The target is FdhD, a bacterial accessory sulfurtransferase for formate dehydrogenase; the sequence shown may cover just one domain.

Target: EDIGRHNALDKLIGALLRQRIETQGGLAIVTSRCSLELIQKVLRAGLQTLVSLSAPTGLALQWARKHNLNLIHLPKHSAPRVFSPAAES

Starting design, a 92-residue minibinder: DESEDDLIDRLLRIIEEFAEVVRSSSSIAEFPRTFARALRKAADLLGDEDEKVIFFPIPPGFGPSFFSNFLRKLAGNNNNDWYWTEDDPKNQ

Predicted starting complex, target first:
């Protein structure tokens, strides 16, 4: 309906908070589209690493690098690629 | 091949093995390949048609930089983007 509602991520974060599981510094693997909205949600949850099965948009990459989020793209038929924060760029 | 629960257990074990290697100051030579394979299996199993999320917290006794340090050890001393590659056809 909208730009990938990311309901699974919202539900997971809510469940972790209810269980008092620390989210800071954690790693999540998601199948959702790797959009700016997803990056913003991941950052709000305090995650440090996001593994996406979908190719990130250019805007998502810019935000991940700007906010020091480790972003990994795991394409189905090729090697994983890490878009780590560019500390000097 | 594997169920979703089996894959999650495998990924958790790999993370815990890495934590143990760090605690004991042992070599991590095999972990880049094992972790990359496990992540690739996650991609195959989860697919992009289902909206799913798997979460791994920091192991007990480690701080919020654990996964950044984990990824840095996988890439060595590279300051740029890098690839995990058992079977990477590209350089870098």
């Amino acid at each position: 309906e909208d730009i990938g509602r990311h309901n699974a991520l919202d539900k997971l974060i809510g469940a972790l908070l209810r269980q008092r599981i620390e989210t800071q510094g954690g790693l999540a693997i998601v199948t959702s589209r790797c959009s700016l909205e997803l990056i913003q949600k991941v950052l709000r949850a305090g995650l440090q690493t996001l593994v996406s099965l979908s190719a990130p948009t250019g805007l998502a990459l810019q935000w991940a690098r700007k906010h020091n989020l480790n972003l990994i793209h795991l394409p189905k038929h090729s090697a994983p690629r890490v878009f780590s924060p560019a500390a000097e760029s | 091949d594997e169920s979703e629960d089996d894959l999650i257990d495998r990924l958790l074990r790999i993370i815990e093995e890495f934590a143990e290697v760090v605690r004991s100051s042992s070599s991590i030579a095999e972990f880049p390949r094992t972790f990359a394979r496990a992540l690739r299996k996650a991609a195959d199993l989860l697919g992009d048609e289902d909206e799913k999320v798997i979460f791994f917290p920091i192991p007990p006794g480690f701080g919020p930089s654990f996964f950044s340090n984990f990824l840095r050890k996988l890439a060595g001393n590279n300051n740029n983007d890098w690839y995990w590659t058992e079977d990477d056809p590209k350089n870098q």

The site centres on the target's Leu27–Val30 strand, which pairs with a binder strand. Binder helices pack alongside, and the binder's tail reaches the target's Arg81 and Val82. Structures and outcomes here are all computed, so rankings reflect predictions rather than measured affinities. Each mutant of the binder is compared with the reference, the best design so far.

## Mutant 1

With p.Phe55Ile and p.Pro57Val, the mutant ranks far lower. In the reference, Phe55 projects from the binder strand against the target's Leu12, Leu16, Thr23, Gly26 and Leu47, while loop residue Pro57 touches its Ile21. No reliable pose emerges. Isoleucine may underfill this greasy patch, though either mutation could be responsible.

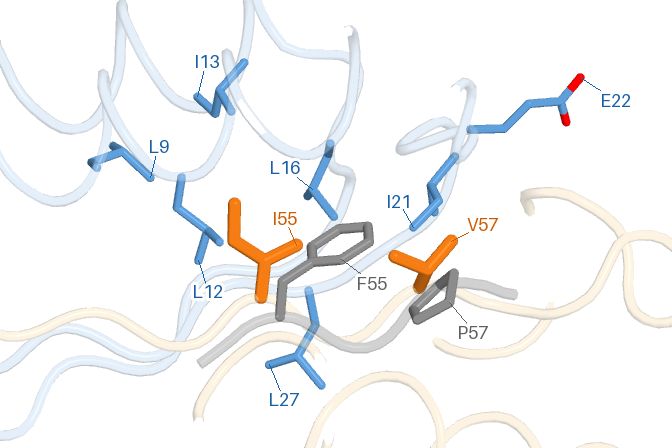
p.Phe55Ile and p.Pro57Val near the target's Leu12, Leu16 and Ile21, with old side chains gray, new ones orange and target residues blue. In every panel, a dashed line is a polar contact in that particular model; the description keeps to bonds found in a majority of the models.

## Mutant 2

The predicted effect of p.Glu51Lys with p.Ile58Met is negative. Both sit in loops: Glu51 only grazes the target around Arg5 and Asn7, and Ile58 rests on its Gly25. Reversing a charge near an arginine could be unfavorable, but the mutant's placement is too uncertain to tell.

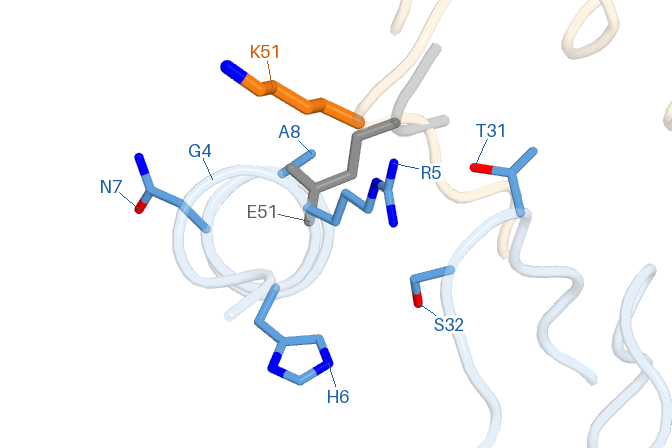
p.Glu51Lys beside the target's Arg5, His6 and Asn7.

## Mutant 3

Combining p.Asp44Asn and p.Asp81Val ranks lower. Position 44, in the second helix, makes no lasting contact either way. In the tail, Val81 gains packing on the target's Val82, while binder Trp82 trades that residue for the target's Phe83. This reshuffling does not clearly explain the drop.

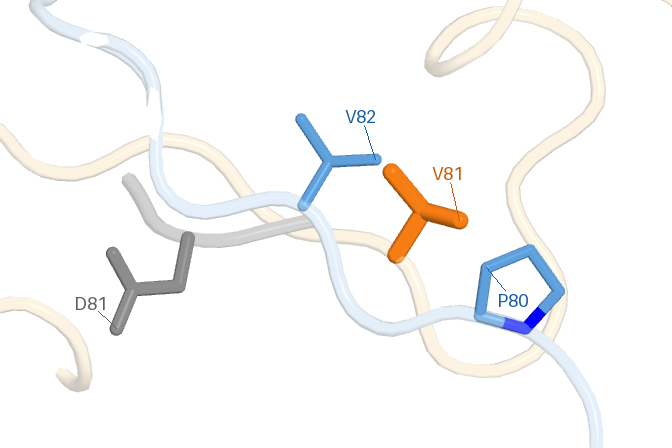
p.Asp81Val near the target's Pro80 and Val82, with the old binder overlaid on the new pose.

## Mutant 4

For p.Leu11Glu plus p.Pro57Leu, the predicted effect is negative. Leu57 keeps proline's contact with the target's Ile21, and first-helix position 11 has no stable contact before or after. The contacts offer no explanation; lost loop rigidity or a charge disturbing the binder's own packing are possibilities.

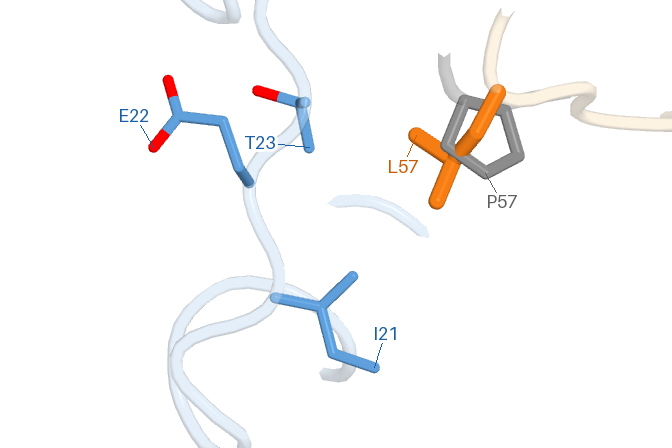
p.Pro57Leu beside the target's Ile21, Glu22 and Thr23.

## Mutant 5

The pair p.Arg40Phe and p.Phe67Ser has a strongly negative predicted effect. Arg40, in the second helix, hydrogen-bonds to the backbone of the target's Ser78; Phe67, in the third, covers its Gly26 and Leu27. Phenylalanine cannot donate that bond and serine offers little nonpolar surface, so both may contribute to the lack of a dependable pose.

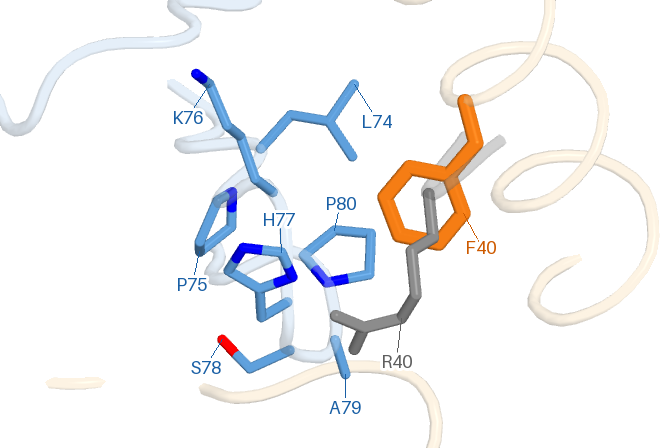
p.Arg40Phe beside the target's Leu74–Pro80 segment.

## Mutant 6

Introducing p.Phe67Tyr and p.Leu71Lys sends the design far lower in rank. Leu71 shares a helix with Phe67 and packs against the target's Asn70 and Ile72. The mutant cannot be placed with confidence. Putting a hydroxyl and a charge on this nonpolar face may be costly, since both prefer water or a polar partner.

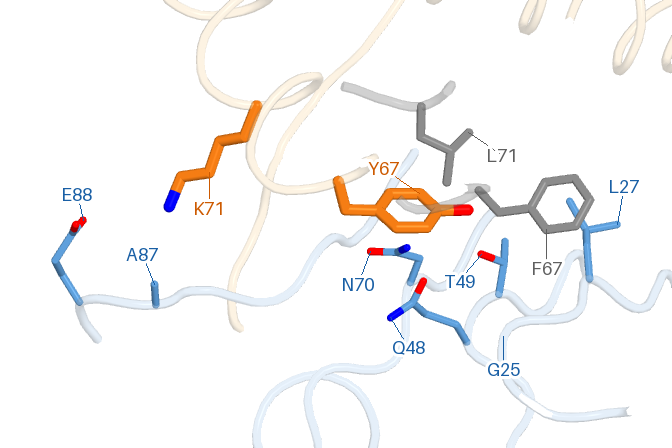
p.Phe67Tyr and p.Leu71Lys near the target's Leu27, Gln48 and Asn70, with the mutant overlaid on the earlier pose.

## Mutant 7

A mutant carrying p.Phe55Val and p.Phe67Asn ranks lower. It gives up the rings that meet the target's Leu12 and Leu16 on one hand and Gly26 and Leu27 on the other, and its pose is unresolved. The smaller replacements probably cover these surfaces poorly.

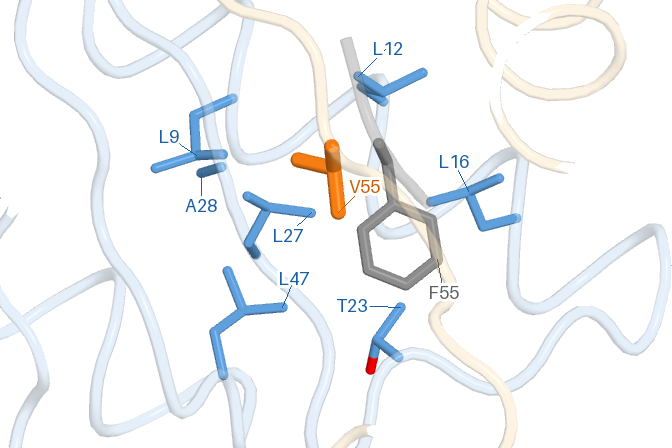
p.Phe55Val facing the target's Leu12, Leu16 and Leu47.

## Mutant 8

Together, p.Lys52Arg and p.Phe55Arg have a large negative predicted effect. Loop residue Lys52 bonds to the target's Thr31 through its backbone, which arginine could also do. There is no trustworthy pose to inspect, but a charge at position 55, among the target's leucines, seems the likelier problem.

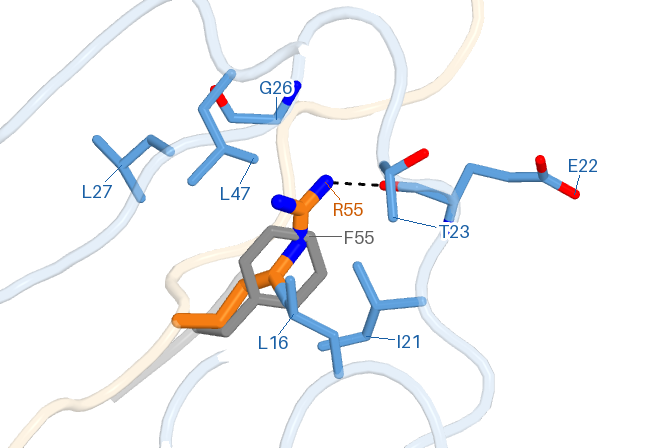
p.Phe55Arg near the target's Leu16, Thr23 and Leu47.

## Mutant 9

With p.Arg40Asn and p.Ala42Leu in the second helix, the design ranks lower. Asn40 loses arginine's bond to the target's Ser78, perhaps for lack of reach, and Leu42 loses alanine's faint contact with its Ile29. The pose shifts, and binder Ser68 no longer bonds to the target's Gln48.

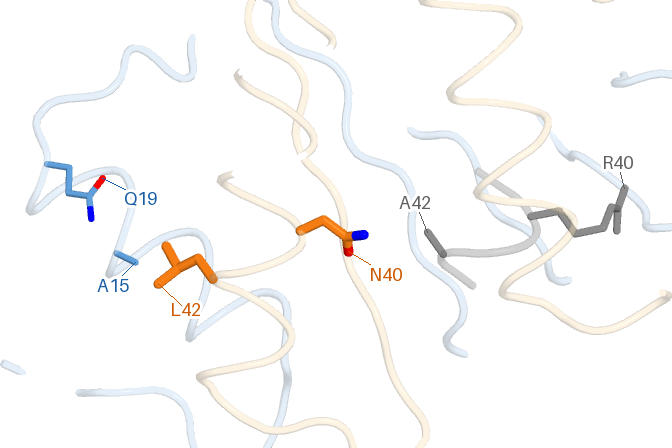
p.Arg40Asn and p.Ala42Leu with the target's Ala15 and Gln19, the old binder overlaid on the new pose.

## Mutant 10

The predicted effect of p.Val53Met with p.Leu71Thr is about neutral, and the reference stays. On the strand, Val53 touches the target's Ala8, Leu9, Leu12 and Val30; methionine retains Leu9 and Val30. Thr71 keeps leucine's partners, and binder Arg72 gains a salt bridge to the target's Glu88. Both mutated positions appear to allow some variety.

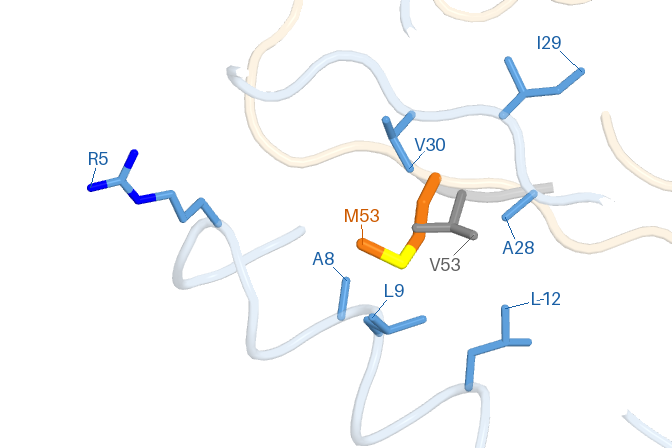
p.Val53Met among the target's Ala8, Leu9, Leu12 and Val30.

## Mutant 11

With p.Lys52Asn and p.Tyr83Glu, the mutant ranks higher. Asn52 preserves the backbone bonds to the target's Thr31. In the tail, Tyr83 packs on and hydrogen-bonds to the target's Arg81; Glu83 forms a salt bridge with it, touches Ala79 and pairs with the backbone of Pro80 and Val82. Firmer tail anchoring is a plausible cause, although neither mutation is tested alone. Both enter the reference.

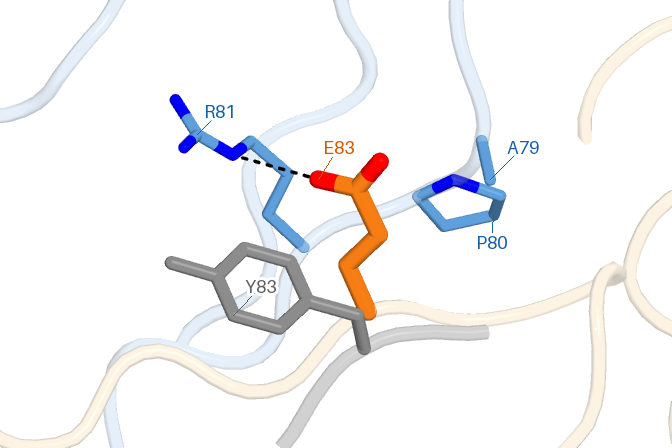
p.Tyr83Glu beside the target's Ala79, Pro80 and Arg81.

## Mutant 12

Adding p.Ala43Asn and p.Glu51Leu gives a negative predicted effect. Helical Asn43 keeps alanine's contact with the target's Leu53 and adds Leu74, placing a polar group against leucines. Glu51 now bonds to the backbone of the target's His6 and Asn7, whereas Leu51 merely brushes Thr31. Binder residues 49 and 52 each lose a bond to that threonine, suggesting a loosened loop.

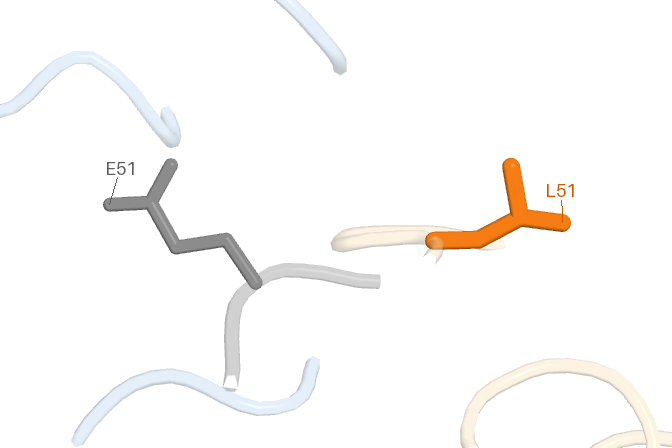
p.Glu51Leu, with the old binder overlaid on the new pose and no target residue close enough to draw.

## Mutant 13

The mutant with p.Leu46Ser and p.Glu86Gln ranks lower. Leu46, in the second helix, packs on the target's Ile29 and Thr31. Serine reaches neither, and binder Glu49 loses its bond to Thr31. Gln86 gives the tail a new contact with the target's Ala87, which apparently does not compensate.

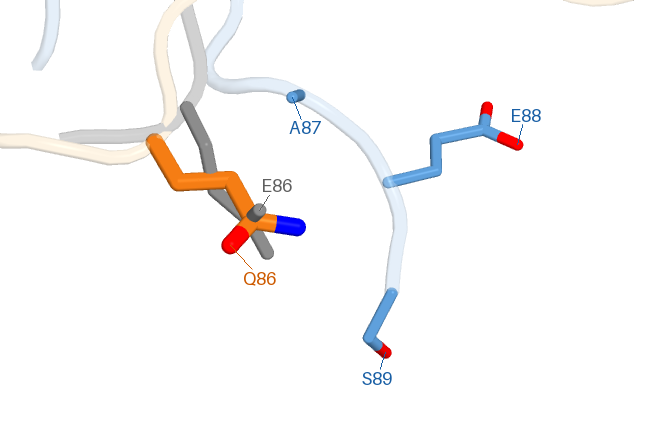
p.Glu86Gln near the target's Ala87, Glu88 and Ser89.

## Mutant 14

For p.Asn52Asp with p.Val53Ala, the predicted effect is positive. Asp52 maintains the backbone bonds to the target's Thr31. Ala53 keeps the target's Ala8 and Leu12 but lets go of Leu9 and Val30. Binder Leu71 and Trp84 gain packing on the target's Pro85, while binder Ala43 leaves the target's Leu53. The smaller side chain may let the binder settle differently, but the contacts do not establish why the pair helps. Both mutations are carried forward.

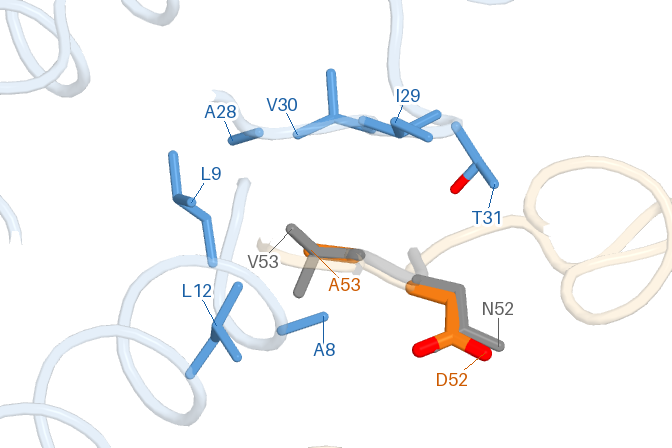
p.Val53Ala and p.Asn52Asp near the target's Ala8, Leu12 and Thr31.

## Mutant 15

Making p.Glu49Pro and p.Gln92Met lowers the rank. Glu49's backbone bonds to the target's Thr31; proline, which has no amide hydrogen, only skims it. Binder Glu51 gains a bond to Thr31 but releases the target's His6, so the loop may be distorted. Terminal Met92 adds just a glancing contact with the target's Arg81.

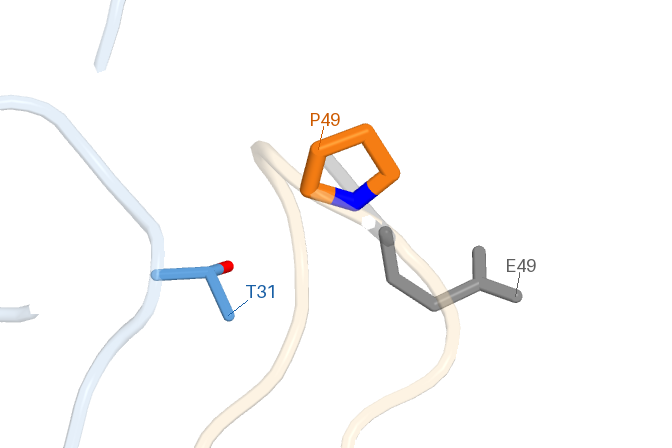
p.Glu49Pro beside the target's Thr31.

## Mutant 16

The predicted effect is negative for p.Leu46Met with p.Phe56Val. Met46 extends leucine's contact with the target's Thr31 to Ile29 and Val30, and Val56 retains both strand pairing and packing with its Leu27. However, binder Leu11 and Ile15 lose the target's Leu16 and Ile21, respectively. That loss of first-helix packing may outweigh the gains.

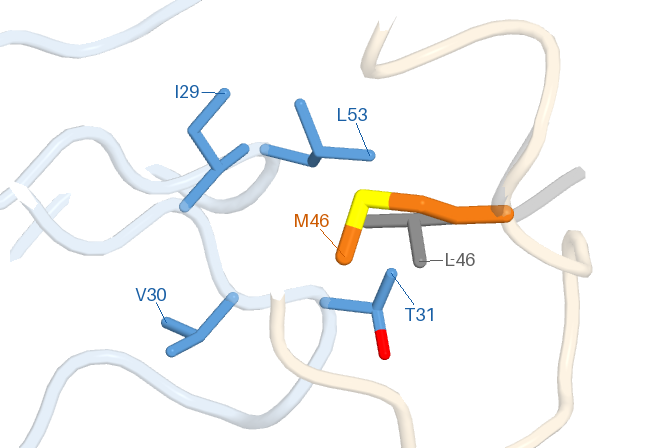
p.Leu46Met near the target's Ile29, Val30 and Thr31.

## Mutant 17

With p.Ile14Phe and p.Phe67Ile, the design ranks far lower. First-helix position 14 has no persistent contact in either form. Ile67 keeps the target's Leu27 but exchanges Gly26 for Thr49, and binder Ile15 loses the target's Ile21. A flat ring may fit over glycine better than a branched chain does, though Phe14 could also disturb the binder's fold.

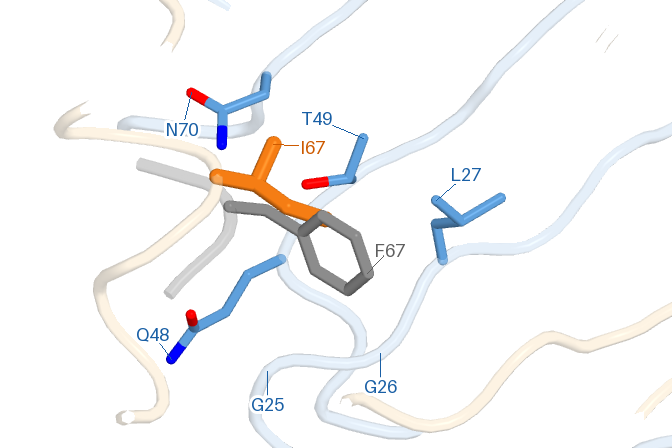
p.Phe67Ile near the target's Gly26, Leu27 and Thr49.

## Final design and lessons

The best design is mutant 14, which differs from the start by p.Lys52Asp, p.Val53Ala and p.Tyr83Glu. It ranks far higher than the start, with a confidently predicted interface.

Final sequence: DESEDDLIDRLLRIIEEFAEVVRSSSSIAEFPRTFARALRKAADLLGDEDEDAIFFPIPPGFGPSFFSNFLRKLAGNNNNDWEWTEDDPKNQ

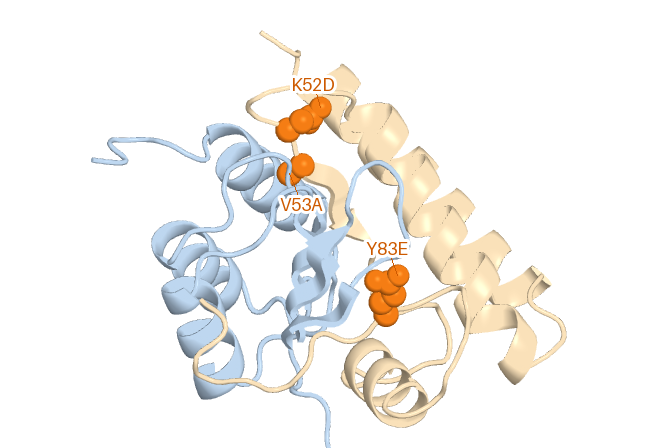
The final complex, target in pale blue and binder in pale orange, with side chains that differ from the start as orange spheres.

Because the mutations come in pairs, lessons about single positions remain inferences. The predictions favor a binder strand paired through Ile54 and Phe56 with the target's Ile29 and Leu27, supported by Phe55 on the target's leucine patch and Phe67 over its Gly26 and Leu27. Every mutant replacing Phe55 or Phe67 ranks lower, even with another nonpolar residue.

Near the target's Thr31, they favor leucine at binder position 46 and a loop whose backbone is free to hydrogen-bond, with Glu51 reaching the target's His6 and Asn7. Position 52 accepts varied polar side chains, and alanine suffices at 53. Arg40 supplies a long hydrogen-bond donor for the target's Pro75–Ser78 backbone. In the tail, Glu83 suits the target's Arg81, although the final model shows packing and nearby backbone pairing without the salt bridge.

The predictions disfavor charges on the nonpolar faces, proline at position 49, and changes that pull the first helix from the target's Leu16 and Ile21. An extra peripheral contact does not by itself bring a higher rank.